Antibody replacements at a helical patch of POP5

An asparagine sat at the heart of this site, with hydrogen bonds reaching it from separate loops of the starting antibody Fv. The target was POP5, a ribonuclease P/MRP protein subunit from Taphrinales. All structures, gains, losses and ties described here were computed, not measured.

Target sequence: MVRLKNRYILFEVLHPSTEVLSISQRQLVDMLRDEVALNFGKHGSGLLASSLHLKYYSSMTGRGILQADRAHYRLAWAALTYLKLPGQHRVSNEAIGPVIKVLGISGTIRKAEERLISVDQHQLFIQG

Starting Fv: VH: QVQLVQSGAEVKKPGSSVKVSCKASGYQFTIINIHWVRQAPGQGLEWMGVIATFLGAADYNQRFKGRVTITADESTSTAYMELSSLRSEDTAVYYCARMQMPATGLDYWGQGTLVTVSS VL: DIVMTQTPLSLSVTPGQPASISCRSSRSLKRSYSYSVLHWYLQKPGQSPQLLIYKGSPRHIGVPDRFSGSGSGTDFTLKISRVEAEDVGVYYCSQHYQGTLTFGQGTKLEIK

The predicted pose of the binder on its target:
């Protein structure tokens, strides 16, 4: 039996102001692959070439699930952490504009989806 | 604070090899990339390659393919650049330089290592 | 390979006067909806290179505000508003697109 060994990184794009940043799923993936290449070179890019997938992203909530293989998911995690989104800048060492927060990492897509639903419901409860 | 200390100057014959060391201190070795850049006498800067210490993997300038090997030893926080089949044109000062992750440029450079290739 | 072309290759400036160095890349250095991955270095006589400007315009820590970087895509400029004696050396632009680097030929700055 062949089993895919993946990790699923749940993340959120936070907008601390009224600014609206429209980032398509394709744009986000391109930016993540660029960040991997910048920090980890051609070797790092090759390790994620076939395994890095954005399985889910909602511009409404800013939440997404990034898939990478078990052996190299930390490169994808680092790329999410290092990525500077358009409109982000610093004032007195404080980041202004949209930022990415990693919410958790799961071994299956179902666990990542369940965590996403739980985070969405918690957010609605706090705001409501 | 980061310091990059390189091994001393070397005189080599054509056809031989040289291995230059670059010891990093001041930060965690696994969160930096070590680049190698050389400068022939009176010439500009030429990038040779990089090792991503987190991966233990190197990428090279195509012009040096097959002649340069870049490695790292995490236990000693030391990167190495080995250049084989030396020619007189390889006479240069060899620098190591770090690029912190996230990448922002080569912010700290070693003192340089003069390698002279003469018959 | 991305070719970096600097102009001028040599510059002689009276102290207190401005200086400007151009750098052009053979292809765009702009990342997907992000900054340009171009850096500026100064190599003072007898020293290792030092970082001045990264990602096109932010100054590296400790770099005086008389140094400024501008441009995007393929065309970049380093400006020194008032040249001082300590600014003597060779200036290099460098691209860091897709994890590899190339340098411009260098611009030697001298005091007149």

That asparagine was N39. Antibody residues are labelled heavy-chain or light-chain and numbered sequentially along each chain; unlabelled residues are the target's. "The parent" means the best design so far.

Trial 1. Heavy-chain F54N, L55I and P102F came with light-chain R31L. The old residues touched, respectively, R74/L75, F40/L47/L75, Y82 and D34. The replacements made predicted binding much weaker. No reliable pose emerged, though losing both an aromatic ring beside L75 and a positive charge beside D34 could have contributed.

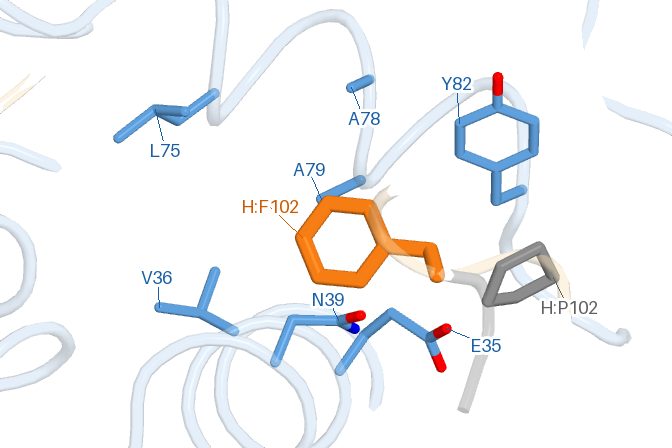
Heavy-chain P102F near N39, A78 and Y82, with the old side chain gray, the new one orange and target residues blue. Dashes in these pictures mark polar contacts in a single prediction; the discussion ignores those that don't recur across predictions.

Trial 2. Heavy-chain A103F replaced an alanine that touched L38 and hydrogen-bonded to N39 through its backbone, while light-chain V37G removed another L38 contact. For this variant, predicted binding deteriorated sharply. Its placement was uncertain; plausibly the phenylalanine crowded the helix while the glycine left a gap.

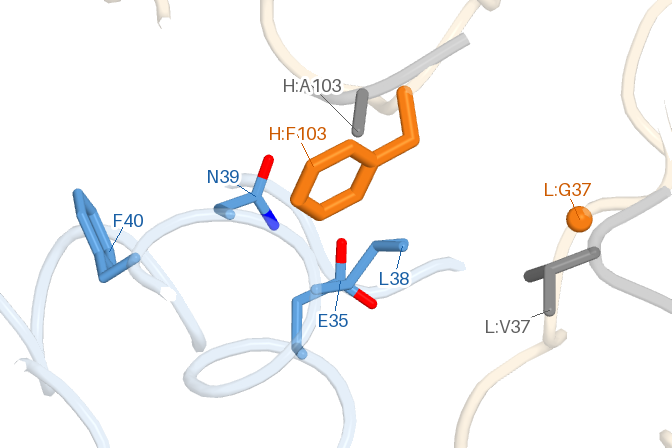
Heavy-chain A103F and light-chain V37G near L38 and N39, laid onto the parent's pose.

Trial 3. Heavy-chain L55Y joined light-chain S32H, Y33E and G99L. The leucine lay against F40, L47 and L75, the serine touched M31 and bonded to D34, the tyrosine met Q27, and the glycine grazed A37 and G41. Relative to the parent, modelled binding fell steeply. No dependable pose resulted, but a glutamate near acidic D30 and D34 was one suspect.

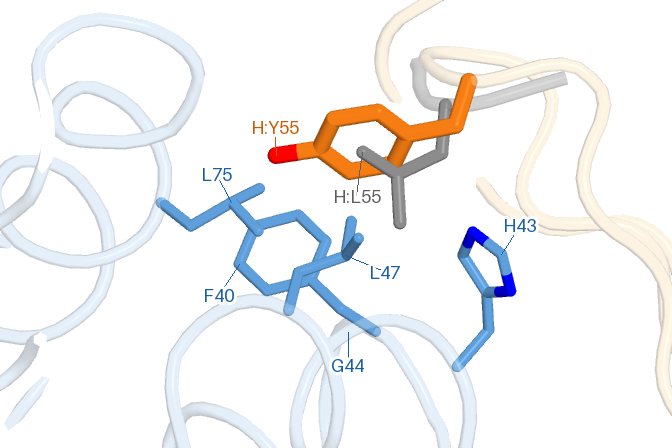
Heavy-chain L55Y near F40, H43, L47 and L75, laid onto the parent's pose.

Trial 4. Heavy-chain D59S and P102F came with light-chain S34N. The aspartate bonded to the K42 backbone, the proline touched Y82, and the serine brushed K84. These replacements weakened predicted binding. Without a trustworthy pose the cause stayed open, although heavy-chain P102F had now appeared in two losing variants.

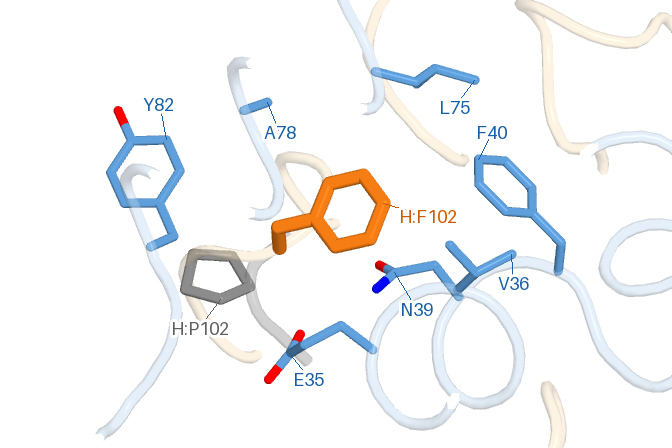
Heavy-chain P102F near E35, N39 and Y82.

Trial 5. Heavy-chain L55A, D59E and P102R, plus light-chain Y33Q, altered residues touching F40/L47/L75, K42, Y82 and Q27, respectively. They made computed binding far weaker. The complex could not be placed reliably, but trimming leucine to alanine probably sacrificed hydrophobic contact.

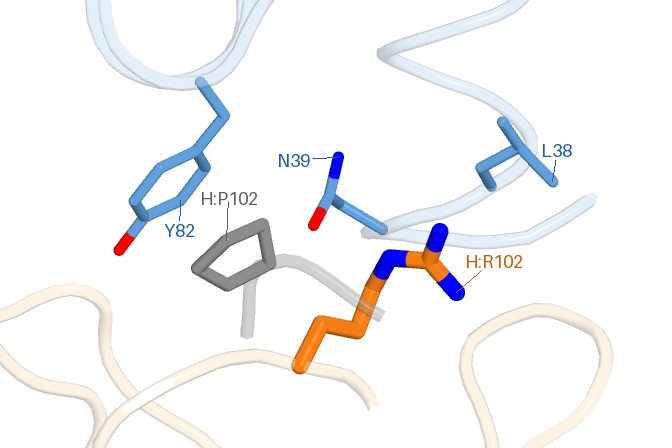
Heavy-chain P102R near L38, N39 and Y82.

Trial 6. Heavy-chain F54M and A103L came with light-chain S34G. The phenylalanine rested on R74 and L75, the alanine met L38 and N39, and the serine skimmed K84. Predicted binding deteriorated greatly, and the pose was unresolved. As in trial 2, heavy-chain 103 had grown, hinting at limited room there.

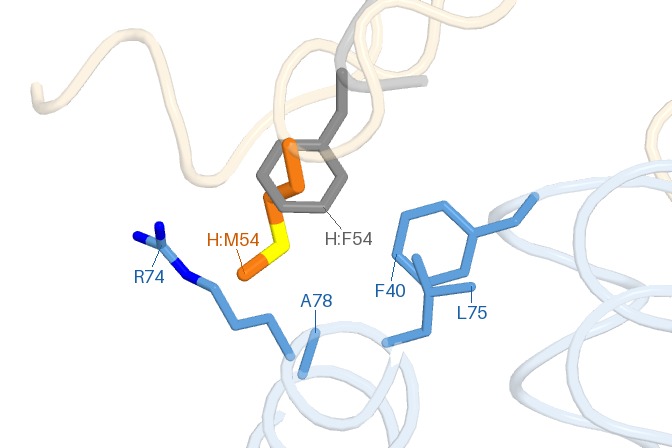
Heavy-chain F54M near F40, R74, L75 and A78.

Trial 7. Heavy-chain D59S and light-chain Y33Q were paired, replacing the residues that met K42 and Q27. Against the parent, expected binding dropped heavily. No credible pose showed whether the missing charge or the missing ring mattered more.

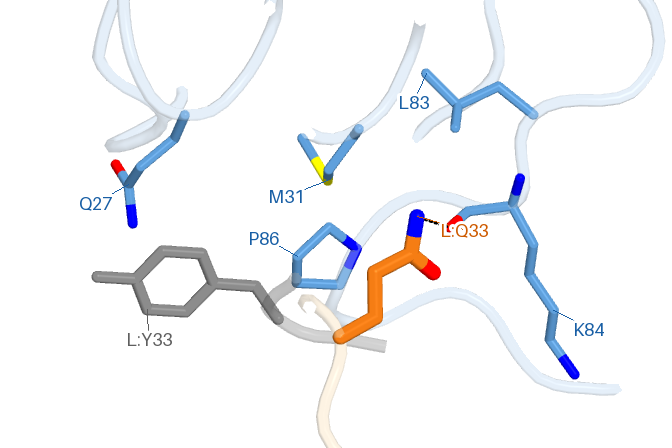
Light-chain Y33Q near Q27, M31 and P86.

Trial 8. Heavy-chain A52F and T104H replaced residues with no steady target contact. The pair strengthened predicted binding and became the parent. The new phenylalanine lay against N39, F40, G41 and H43, probably filling unused space, while the histidine found no consistent partner. Heavy-chain L55 traded L47 for H43, heavy-chain D59 lost its bond to the K42 backbone, and light-chain Y33 gained P86. The contacts pointed to the phenylalanine, but it was never tested alone.

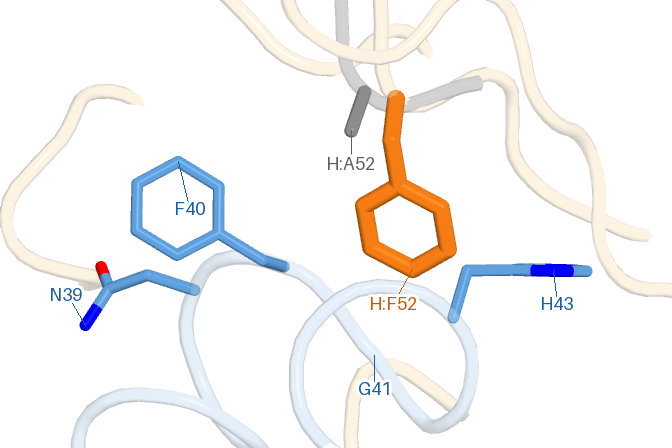
Heavy-chain A52F beside N39, F40, G41 and H43.

Trial 9. Heavy-chain N33P and D59M came with light-chain S34R and Y35D. In the new parent, the asparagine bonded to the N39 backbone, the aspartate formed a salt bridge with K42, the serine bonded to the K84 backbone, and the tyrosine bonded to E35 while touching L38 and K84. The replacements made predicted binding much weaker. No firm pose emerged, but they removed polar partners and may have put like charges beside K84 and E35.

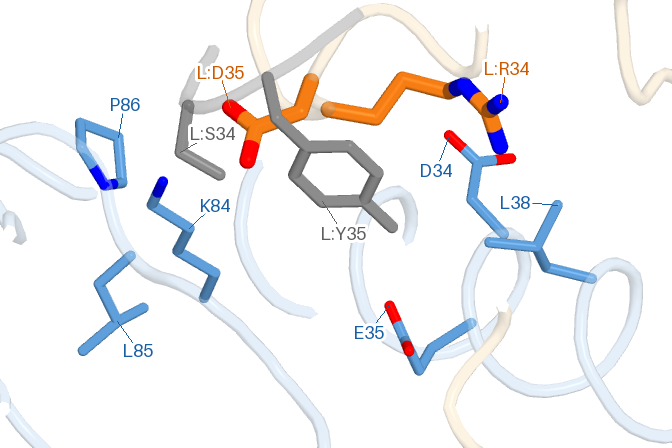
Light-chain S34R and Y35D near E35, L38 and K84, laid onto the parent's pose.

Trial 10. Heavy-chain M101P and P102S came with light-chain H96N. The methionine touched F40 and Y82, the proline touched Y82, and the histidine lay against L38 and bonded to its backbone. Predicted binding improved, and all three were carried forward. The new proline kept Y82 and bonded to N39 through its backbone, the serine bonded to the Y82 backbone and touched K84, and the asparagine only grazed L38. Heavy-chain H104 gained a bond to E35 and heavy-chain M99 reached N39, while heavy-chain A103 lost its contacts and light-chain Y33 lost a bond to Q27. Moving the proline probably reshaped CDR-H3 to suit these polar groups.

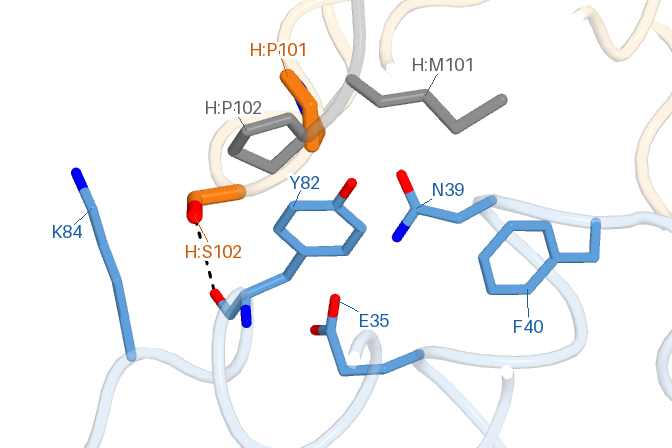
Heavy-chain M101P and P102S near N39, Y82 and K84.

Trial 11. Heavy-chain P101W and H104M replaced the proline at N39 and Y82 and the histidine that bonded to E35 and touched L38. Relative to the parent, modelled binding declined. The tryptophan spread across N39, F40, A78 and Y82, but the methionine made no lasting contact, and heavy-chain M99 left N39. Heavy-chain S102 picked up bonds to E35 and N39, which apparently could not offset losing the proline's rigidity, the histidine's contacts, or both.

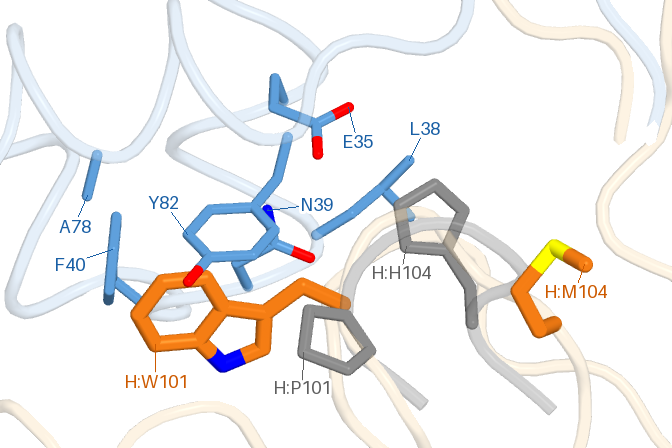
Heavy-chain P101W and H104M near E35, L38, N39 and Y82.

Trial 12. Heavy-chain I31F and F54M came with light-chain K30Q and G99S. The isoleucine's backbone bonded to Y82, the old phenylalanine touched F40, R74 and L75, and neither light-chain residue had a steady contact. The set strengthened predicted binding and became the parent. The Y82 bond survived, the methionine traded L75 for A78, the serine brushed G41 and K42, and the glutamine stayed free. Light-chain Y35 also registered a bond to E35. These modest shifts did not clearly explain the gain, but showed that heavy-chain F54M, also present in trial 6, could be accommodated.

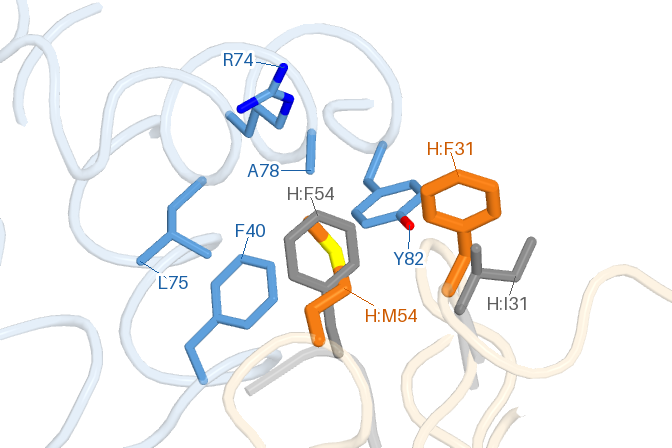
Heavy-chain F54M and I31F near F40, R74, A78 and Y82.

Trial 13. Heavy-chain P101R came with light-chain S34D and S99T. The proline met N39 and Y82, while the serines lightly touched P86 and G41/K42, respectively. The replacements made computed binding far weaker. The arginine kept only Y82, the aspartate grazed K84, and the threonine met L38 and G41. Heavy-chain S102 exchanged its Y82 bond for one to N39, heavy-chain M99 left N39, and heavy-chain L55 left F40. Removing the proline may have unsettled the loop.

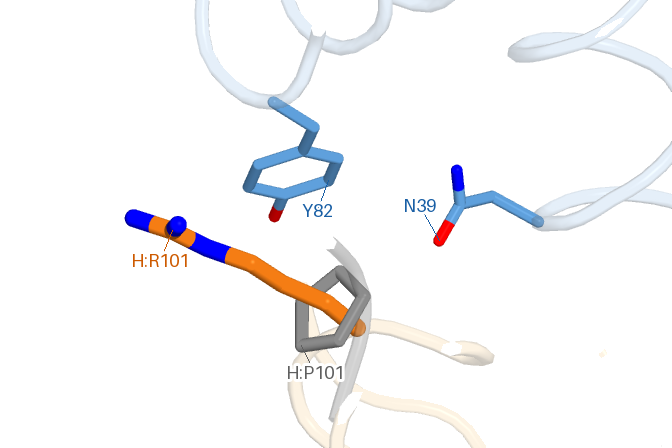
Heavy-chain P101R near N39 and Y82.

Trial 14. Heavy-chain D59E lengthened an aspartate now bonded to H43, and light-chain Y35R replaced the tyrosine at E35 and L38. Predicted binding was essentially unchanged, so the parent stayed. The glutamate reached G41 and bonded to K42 and H43, but the arginine found no stable partner, and heavy-chain F52 and A58 lost H43. Gains and losses may have cancelled.

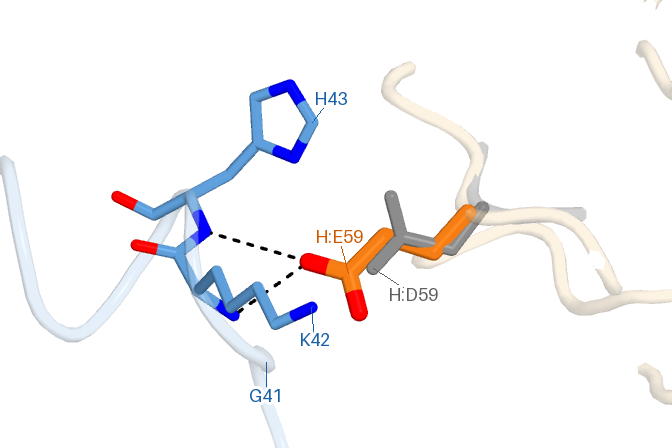
Heavy-chain D59E near G41, K42 and H43.

Trial 15. Heavy-chain P101D replaced the proline at N39 and Y82, and light-chain V37F enlarged a contact with L38. Against the parent, predicted binding deteriorated sharply. The aspartate formed a salt bridge with K84 and the phenylalanine still touched L38. However, heavy-chain S102 moved from Y82 and K84 to L38 and N39, and heavy-chain M99 again left N39. The salt bridge seemingly could not repay this rearrangement.

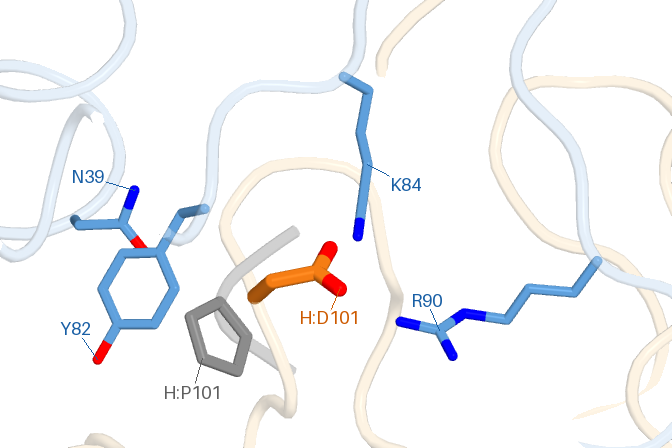
Heavy-chain P101D near N39, Y82 and K84.

The best design came from trial 12, with a confidently modelled interface and far stronger predicted binding than the start. It carried heavy-chain I31F, A52F, F54M, M101P, P102S and T104H, plus light-chain K30Q, H96N and G99S.

Final Fv: VH: QVQLVQSGAEVKKPGSSVKVSCKASGYQFTFINIHWVRQAPGQGLEWMGVIFTMLGAADYNQRFKGRVTITADESTSTAYMELSSLRSEDTAVYYCARMQPSAHGLDYWGQGTLVTVSS VL: DIVMTQTPLSLSVTPGQPASISCRSSRSLQRSYSYSVLHWYLQKPGQSPQLLIYKGSPRHIGVPDRFSGSGSGTDFTLKISRVEAEDVGVYYCSQNYQSTLTFGQGTKLEIK

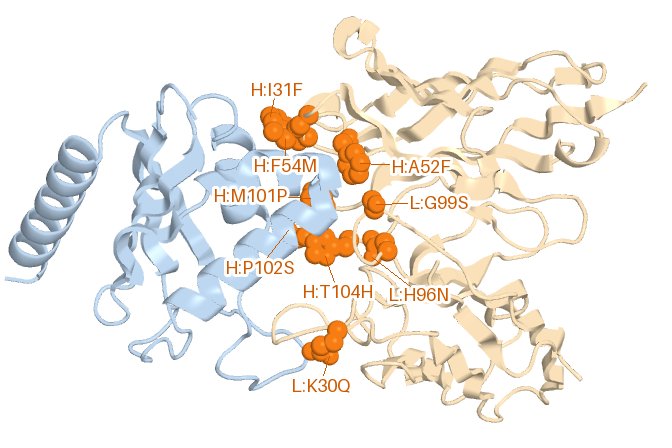
The final complex, with the target pale blue, the binder pale orange and side chains that differ from the start as orange spheres.

For this target, the predictions favored hydrophobic cover around F40: an aromatic at heavy-chain 52, leucine at 55, and methionine or phenylalanine at 54. They favored hydrogen bonds to N39 from heavy-chain N33 and P101, a small polar residue at heavy-chain 102 for Y82, histidine at heavy-chain 104 for E35, and an acid at heavy-chain 59 near K42 and H43. Light-chain R31, S32, Y33 and Y35 supplied charged and polar partners for D30, D34 and E35, while light-chain V37 covered L38.

The predictions disfavored replacing heavy-chain P101 once installed, bulk at heavy-chain 102 or 103, and replacing light-chain Y33, even where new contacts appeared. Every trial combined replacements, so these preferences remained inferences.